Target, a hemerythrin HHE cation binding domain protein from Eubacteriales: MNNIELLKKEHENIQRMLDVVHKASLDVLLNDQIDVDDFKKTVAFIRRYADKTHHGKEEKYLFKAMVEDLGGPAEKVIQGGMLIEHDLGRLYVSDLDEALDSFKENPSDENKLAILVAAGSYEHLLRRHIQKENDTVFTFGEKHLPQKSMEWVEEQSRAFEADSENAAEREYQLQVLKELEEKYL

Starting binder, a nanobody (VHH): EVQLVESGGGVVQPGGSLRLSCAASGFTISTADMYWYRQAAGIERELIASIFETGGTLYADSVKGRFTISRDNSENTMYLQMNSLRAEDTGLYYCVKGGDDSDYDYDREKHRHWGQGTLVTVSS

Predicted structure:
Amino acid sequence: MNNIELLKKEHENIQRMLDVVHKASLDVLLNDQIDVDDFKKTVAFIRRYADKTHHGKEEKYLFKAMVEDLGGPAEKVIQGGMLIEHDLGRLYVSDLDEALDSFKENPSDENKLAILVAAGSYEHLLRRHIQKENDTVFTFGEKHLPQKSMEWVEEQSRAFEADSENAAEREYQLQVLKELEEKYL
Amino acid sequence: EVQLVESGGGVVQPGGSLRLSCAASGFTISTADMYWYRQAAGIERELIASIFETGGTLYADSVKGRFTISRDNSENTMYLQMNSLRAEDTGLYYCVKGGDDSDYDYDREKHRHWGQGTLVTVSS
């Protein structure tokens, strides 16, 4: 599986977690069912899988190569678009984490609303972000990156994946995802 | 100033049990991912147990069901309970603090720390 195929597969797993977040948010709205621990598991998945593992490989390897080797339009899309959206995602996850802590200390309608706003903001951002990457950014990189640059990206990605601690975290987070899917979906 | 001190290694017969300890200082153990690695002679280090900052655990297939990783946050100490020991479990066991991924400039090796190791010998 090449680097872009792997990143797209990771997008599928991230969307699976977004489906969990969506359903958990709907349970809050419709049934007043809030499992803070389950939401915290989604925060951990977002930080460790979607951000550290997935966005980390994008930022350090694929996007780095695209900015350095393709310049102009690639630089504008990546630095002015994709990296900003990664930062917004981190902000929304931070908001969700804080809202969960506030709700745990004081279960109020305001703190419940804060959870829903943060979770919904993250989901909305990430679904659009994934579509832009799959449909446009990754396609542009595949078509235009020099073979040498793509080989470097592949080598770095393979080394990241082979690291025992990265593999363990990836396996653990996907196990948590499966458990949450069974509960909510 | 991060320090990890393993203890509890020794000689045990097959089928026996040992409990390894890893006393941590210079950081709060509950804020980090922690690992046990082992290294048999002539073989690369093997990750055998993980405890994530969330409290979740994961095990290599070779030790699953026999080994249990845990931590005591009040003592800032990680443990590895090893049951049903086999000859192939012989090796040097390392406590490891996982790398920090603060900010987007991830460098796992900068923040990763290894203990000195404690020797486990399972003699038949």
């Amino acid at each position: 599986m090449n680097n872009i195929e792997l990143l797209k597969k990771e997008h599928e797993n991230i969307q699976r977690m977004l489906d969990v977040v969506h359903k958990a948010s709907l349970d809050v709205l419709l049934n007043d069912q809030i499992d803070v621990d389950d939401f915290k598991k989604t925060v951990a998945f977002i930080r460790r899988y979607a951000d550290k593992t997935h966005h980390g490989k994008e930022e350090k390897y694929l996007f780095k190569a695209m900015v350095e080797d393709l310049g102009g339009p690639a630089e504008k899309v990546i630095q002015g678009g994709m990296l900003i959206e990664h930062d917004l995602g981190r902000l929304y996850v931070s908001d969700l984490d804080e809202a969960l802590d506030s709700f745990k200390e004081n279960p109020s309608d305001e703190n419940k609303l804060a959870i829903l706003v943060a979770a919904g903001s993250y989901e909305h951002l990430l679904r659009r972000h994934i579509q832009k990457e799959n449909d446009t950014v990754f396609t542009f990189g595949e078509k235009h990156l020099p073979q040498k640059s793509m080989e470097w990206v592949e080598e770095q990605s393979r080394a990241f994946e082979a690291d025992s601690e990265n593999a363990a975290e990836r396996e653990y987070q996907l196990q948590v995802l499966k458990e949450l899917e069974e509960k909510y979906l | 100033e991060v320090q990890l001190v393993e203890s509890g290694g020794g000689v045990v017969q097959p089928g026996g049990s040992l409990r390894l300890s890893c006393a941590a200082s210079g950081f709060t153990i509950s804020t980090a991912d922690m690992y046990w690695y082992r290294q048999a002679a002539g073989i690369e280090r093997e990750l055998i147990a993980s405890i994530f900052e969330t409290g979740g655990t994961l095990y290599a297939d070779s030790v699953k069901g026999r080994f249990t990783i845990s931590r005591d946050n009040s003592e800032n100490t990680m443990y590895l309970q090893m049951n049903s020991l086999r000859a192939e479990d012989t090796g040097l066991y390392y406590c490891v603090k996982g790398g920090d991924d603060s900010d987007y400039d991830y460098d796992r090796e900068k923040h990763r720390h290894w203990g000195q190791g404690t020797l486990v010998t399972v003699s038949s």

The site is almost entirely helical. One side, rich in positive charge, includes the target's K41, R47, R48, K52, K60 and R90. The other includes its acidic D163, E165, E169 and E171, alongside A168 and Y172. The nanobody meets this surface with all three CDR loops and its framework residues Y37 and L47.

Residues are numbered sequentially along each chain, not by an antibody scheme. Every structure and binding outcome here is computed rather than measured. Each design is compared with the parent sequence, meaning the best one so far.

## Design 1

Q: Is the F52->L + Y106->D variant predicted to be a poorer binder than the starting sequence?

A: Yes, a poorer binder. In the parent, binder F52 rests against target A168, E169 and Y172, while binder Y106 lies along target K52 and makes a backbone hydrogen bond with K60. The variant cannot be placed reliably. Losing aromatic surface is a plausible cause, but neither mutation is tested alone.

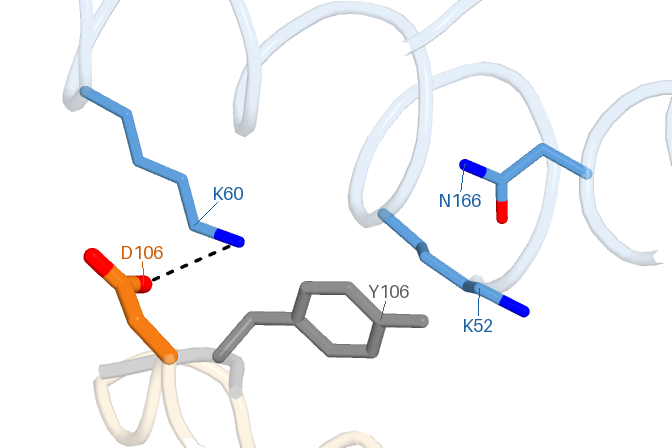
Y106->D is shown with the old side chain in gray, the new one in orange, and target K52, K60 and N166 in blue. In every panel, a dashed line is a polar contact in that particular model; the description keeps to bonds found in a majority of the models.

## Design 2

Q: True or false: with G99->P, the nanobody is no longer expected to bind as well as the parent sequence.

A: True, it is expected to bind less well. G99, in the binder's CDR3, has no stable target contact, and the variant has no trustworthy placement, so contacts offer no explanation. Proline restricts the backbone, which may not suit the loop in this parent.

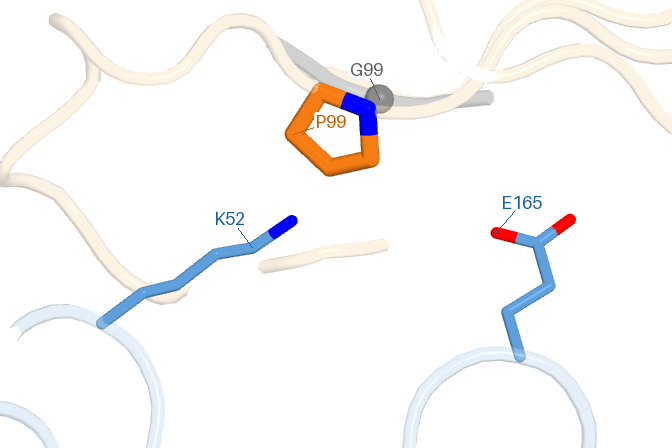
G99->P is shown with target K52 and E165.

## Design 3

Q: Is predicted binding preserved in the Y35->R + D101->V variant?

A: No, it is reduced. Binder Y35 in CDR1 originally leans on target E165, and binder D101 in CDR3 only grazes target K52. Arginine might seem a natural partner for glutamate, but the model settles on no reliable complex. Either mutation could be responsible, and the starting sequence remains the parent.

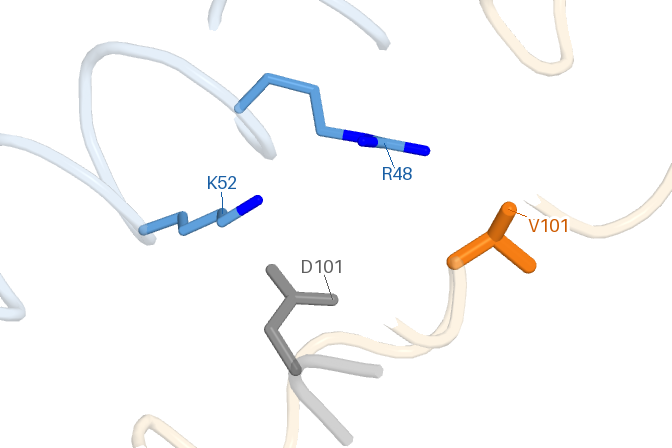
D101->V is shown with target R48 and K52, with the variant laid onto the parent's pose.

## Design 4

Q: Is the D33->N + T57->M variant modelled as a poorer binder than the parent sequence?

A: No, it is modelled as a far better binder. Binder D33 in CDR1 forms a salt bridge with target R48, but also sits near the negative E169. Neutral N33 hydrogen-bonds to E169 instead, plausibly turning repulsion into attraction. In CDR2, binder T57 brushes target Y172, whereas M57 has no lasting contact.

Backbone hydrogen bonds appear from binder G56, G99 and D100 to target Y172, R48 and K52 respectively, while binder E53 loses its packing against R48. The chemistry points toward N33, though the mutations are not tested separately. Both are carried forward.

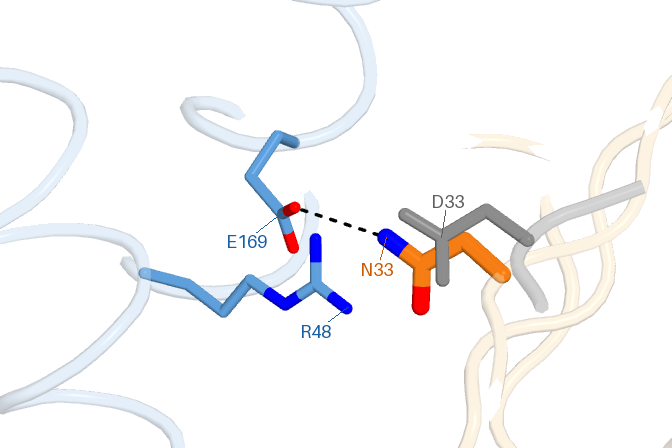
D33->N is shown with target R48 and E169.

## Design 5

Q: True or false: with G99->P, the nanobody is predicted to bind less well than this new parent.

A: False; it is predicted to bind about as well. P99 keeps the glycine's backbone hydrogen bond to target R48, although binder Y106 loses its own to target K60. Perhaps the loop now adopts a shape that proline can accommodate. The parent keeps G99.

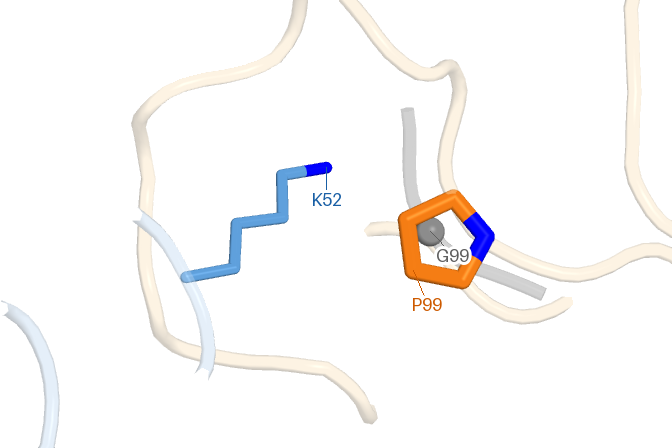
G99->P is shown with target K52.

## Design 6

Q: Is computed binding preserved in the R108->P variant?

A: Yes, essentially preserved. Binder R108 in CDR3 forms salt bridges with target D163 and E165 and a hydrogen bond with N166, while proline merely skims D163. Exposed polar contacts compete with water, which may explain why they are worth so little here. With no gain, R108 stays.

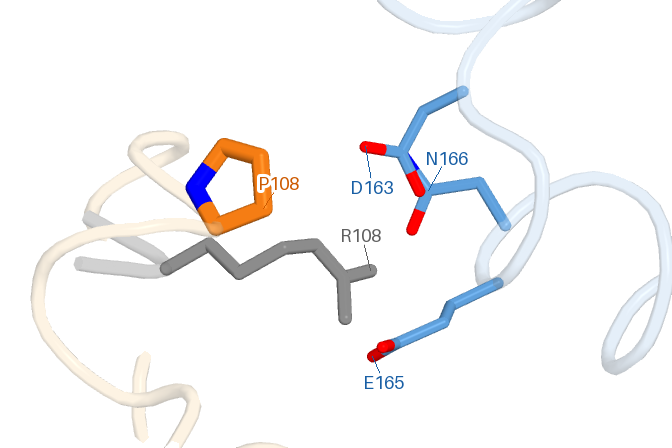
R108->P is shown with target D163, E165 and N166.

## Design 7

Q: Is the N33->L + E53->Q variant expected to be a poorer binder than the parent sequence?

A: Yes, a poorer binder. Binder L33 lies against target R48, but cannot make asparagine's hydrogen bond to E169. In CDR2, neutral Q53 trades a salt bridge with target R48 for a glancing contact.

Binder G56 and G99 also lose their backbone hydrogen bonds, although binder Y104 gains a hydrogen bond to target R47. Either lost side-chain pairing could matter, and neither mutation is kept.

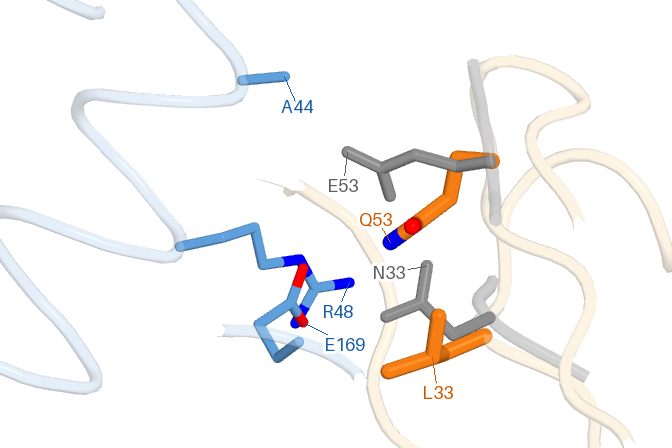
N33->L + E53->Q is shown with target A44, R48 and E169.

## Design 8

Q: True or false: with E53->D, modelled binding falls below that of the parent sequence.

A: True, it falls. The salt bridge to target R48 survives, yet binder G56, G99 and D100 all lose their backbone hydrogen bonds. Aspartate is one carbon shorter, so reaching the same arginine may pull the loops out of position. Charge alone seems insufficient, and E53 stays.

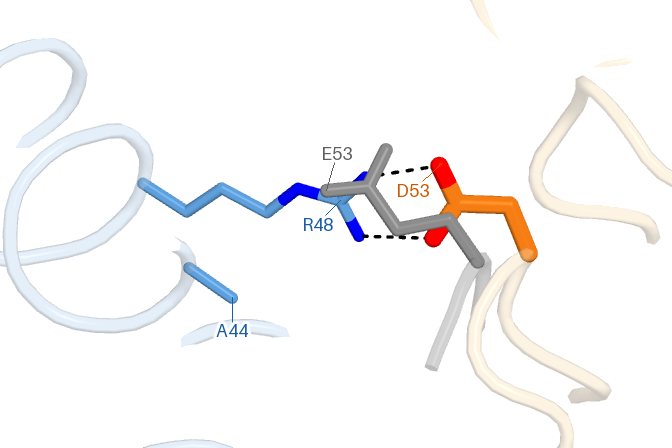
E53->D is shown with target A44 and R48.

## Design 9

Q: Is predicted binding preserved in the Y104->Q variant?

A: Yes, essentially preserved. Binder Y104 in CDR3 rests against target D51 and R90, whereas glutamine finds no consistent partner. Meanwhile, binder D101 gains a salt bridge to target R48. The ring may contribute little, or the new bridge may offset its loss. The parent is unchanged.

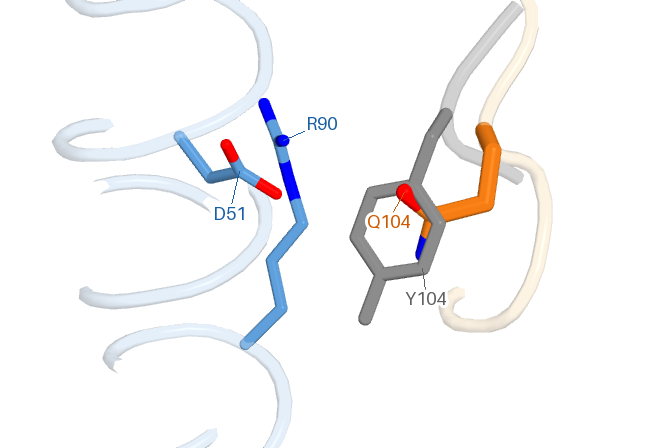
Y104->Q is shown with target D51 and R90.

## Design 10

Q: Is the D100->Q variant computed to be a poorer binder than the parent sequence?

A: No, an equivalent binder. D100 in the binder's CDR3 makes a backbone hydrogen bond to target K52, while Q100 holds no regular contact. Neither that bond nor the negative charge appears essential in this parent. The mutation is not carried forward.

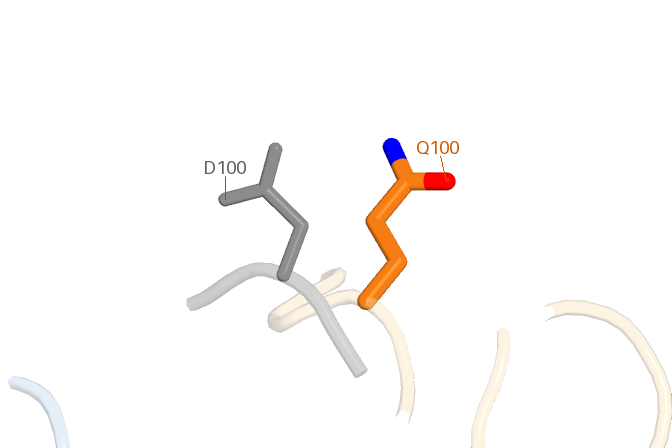
D100->Q is shown with the old binder laid onto the new pose and no target residue near enough to draw.

## Design 11

Q: True or false: with G56->L + D100->S, the nanobody is no longer predicted to bind as well as the parent sequence.

A: True, it is predicted to bind far less well. Binder G56 and D100 make backbone hydrogen bonds to target Y172 and K52 in the parent, but the variant yields no dependable arrangement.

Since position 100 tolerates glutamine, suspicion falls on leucine, which may crowd the target or distort CDR2 where glycine fits easily. Serine is not tested alone, so this remains an inference. Both mutations are dropped.

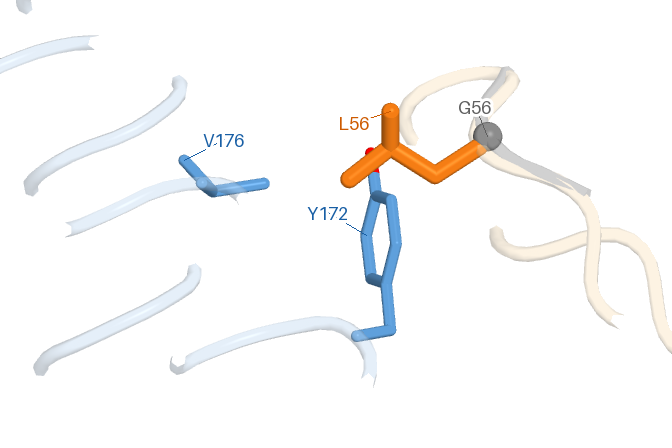
G56->L is shown with target Y172 and V176, with the variant laid onto the parent's pose.

## Design 12

Q: Is modelled binding preserved in the E53->M + Y106->F variant?

A: No, it is reduced. Binder M53 loses the salt bridge to target R48. Binder F106 still lies against the target's K52, G56 and K60, but it lacks tyrosine's hydroxyl, and the hydrogen bonds to target D51 and R90 disappear.

Backbone hydrogen bonds from binder G56, G99 and position 106 go too. Both mutations remove polar pairings, so the cost cannot be assigned to just one.

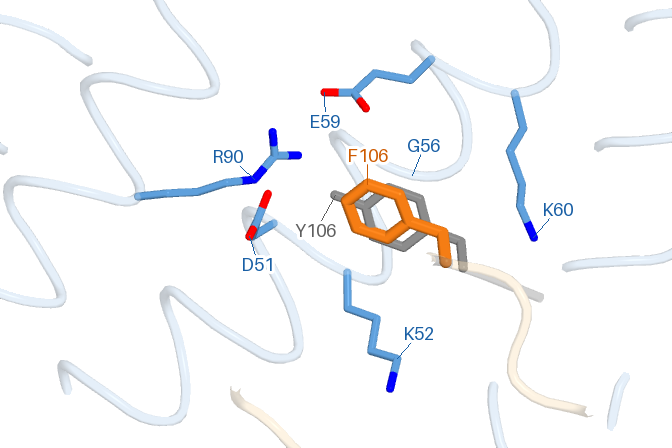
Y106->F is shown with target D51, K52, G56, E59, K60 and R90.

## Design 13

Q: Is the D101->A variant predicted to be a poorer binder than the parent sequence?

A: No, it is predicted to be far better. Like aspartate, alanine at this CDR3 position nestles against target R47 and R48. Binder T54 gains contact with target K41, and binder D103 gains a backbone hydrogen bond to target K52. Binder Y106 and R108 lose hydrogen bonds to target K60 and N166 respectively.

An acid beside arginines looks attractive, but D101 forms no salt bridge in the parent. Alanine may fit more closely while avoiding the cost of stripping water from a charge. A101 joins the parent sequence.

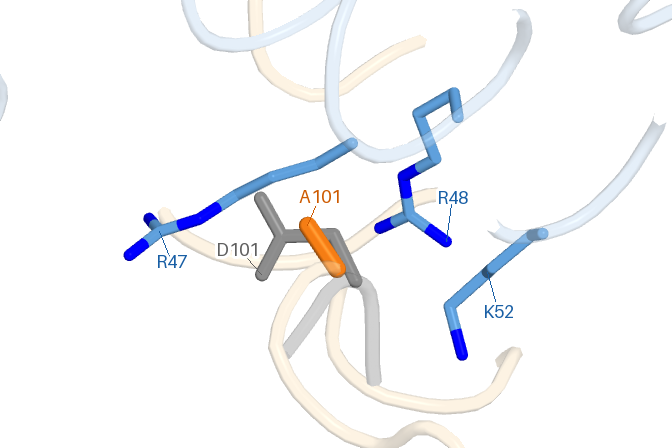
D101->A is shown with target R47, R48 and K52.

## Design 14

Q: True or false: with Y35->N, the nanobody is expected to bind less well than the parent sequence.

A: True, expected binding is weaker. Both residues contact target E165 from CDR1, and binder R112 even gains a salt bridge to target D163, so the contacts do not explain the result. The larger ring may fill the space or support neighbouring loops better. Y35 stays.

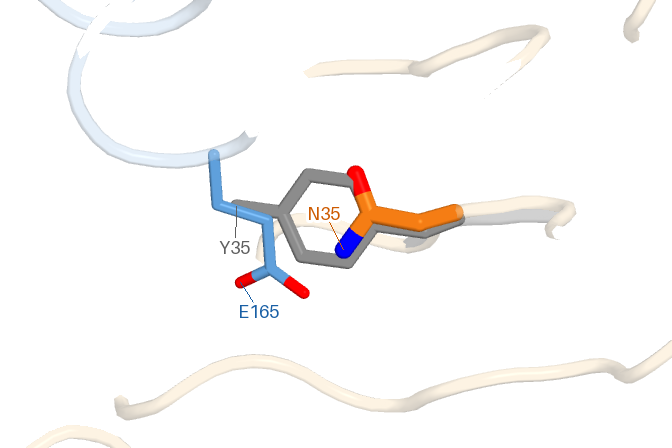
Y35->N is shown with target E165.

## Design 15

Q: Is computed binding preserved in the L58->N + A101->Y variant?

A: No, it is reduced. Binder L58 in CDR2 spans target A168, E171 and Y172. Asparagine keeps A168 and hydrogen-bonds to E171, but loses Y172. Binder Y101 still meets target R47 and R48, while binder D103 loses its bond to target K52 and binder Y106 its packing against target E59.

Less nonpolar coverage at 58, excess bulk at 101, or both could be responsible. The parent stands.

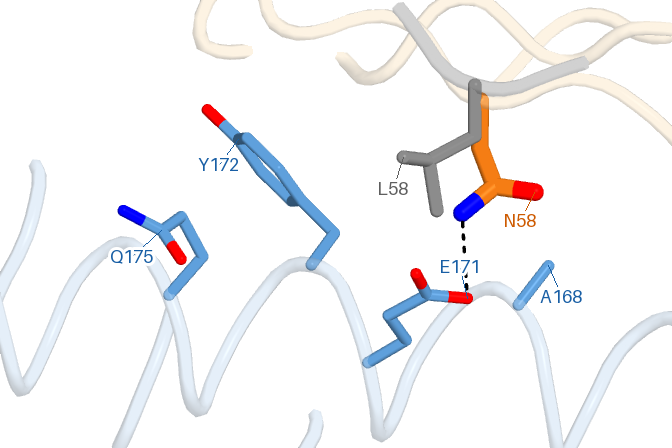
L58->N is shown with target A168, E171, Y172 and Q175.

## Design 16

Q: Is the N33->R + F52->K variant modelled as a poorer binder than the parent sequence?

A: Yes, a far poorer one. In the parent, binder N33 hydrogen-bonds to target E169, and binder F52 covers target A168, E169 and Y172. The variant has no convincing docked position. Although this patch is acidic, long positive side chains may be poor substitutes for a compact amide and a flat ring. Their separate effects are unknown, and neither is kept.

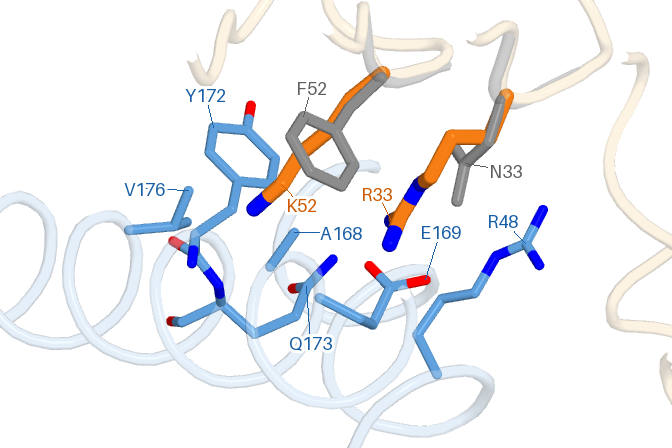
N33->R + F52->K is shown with target R48, A168, E169 and Y172, with the variant laid onto the parent's pose.

## Design 17

Q: True or false: with G99->P, predicted binding falls below that of the parent sequence, which now carries A101.

A: False; it is predicted to bind better, and P99 is kept. The backbone hydrogen bond to target R48 is unchanged, so no new contact explains the gain. Proline may stiffen CDR3 in a shape that the other mutations now favor. The same mutation is unfavorable in design 2 and neutral in design 5, so its value depends on the surrounding sequence.

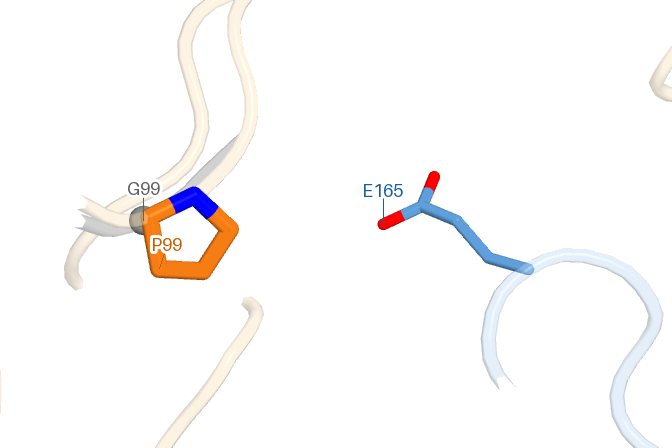
G99->P is shown with target E165.

## What the predictions favor

The best design carries D33->N + T57->M + G99->P + D101->A. Its modelled interface is confident, and it is predicted to bind far better than the start.

Final sequence: EVQLVESGGGVVQPGGSLRLSCAASGFTISTANMYWYRQAAGIERELIASIFETGGMLYADSVKGRFTISRDNSENTMYLQMNSLRAEDTGLYYCVKGPDASDYDYDREKHRHWGQGTLVTVSS

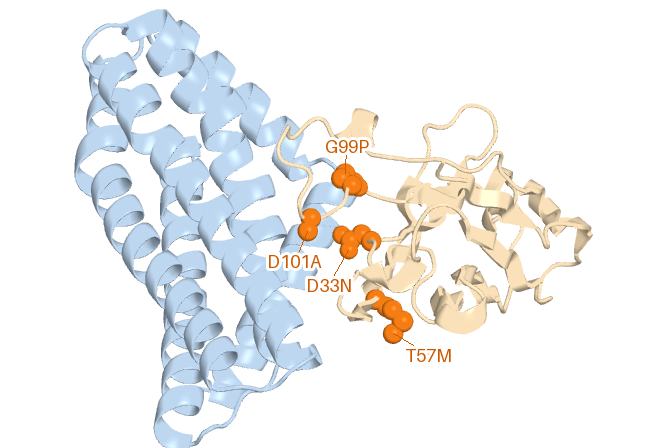
The final complex is shown with the target in pale blue, the binder in pale orange, and side chains that differ from the start as orange spheres.

Against the target's acidic side, the predictions favor uncharged, well-fitting binder residues. These are a small amide at 33 for target E169, tyrosine at 35 against target E165, and nonpolar F52 and L58 over target A168 and Y172, with glycine kept at binder position 56. Of these, only position 35 is tested alone.

Against the basic side, they favor glutamate at binder position 53 to reach target R48, and a small, neutral alanine at 101 beside target R47 and R48. Binder Y106 offers both a ring and hydrogen bonds to target D51 and R90, though its evidence comes from paired mutations. Proline at 99 helps once the other retained mutations are present, while binder positions 100, 104 and 108 each tolerate a substitution.

The predictions argue against shortening the acid at 53 or shrinking the ring at 35 and, less certainly, against charge at 33 or 52 and bulk at 56 or 101. On this highly charged target, they favor side chains whose length and shape fit the site over those that merely bring an opposite charge.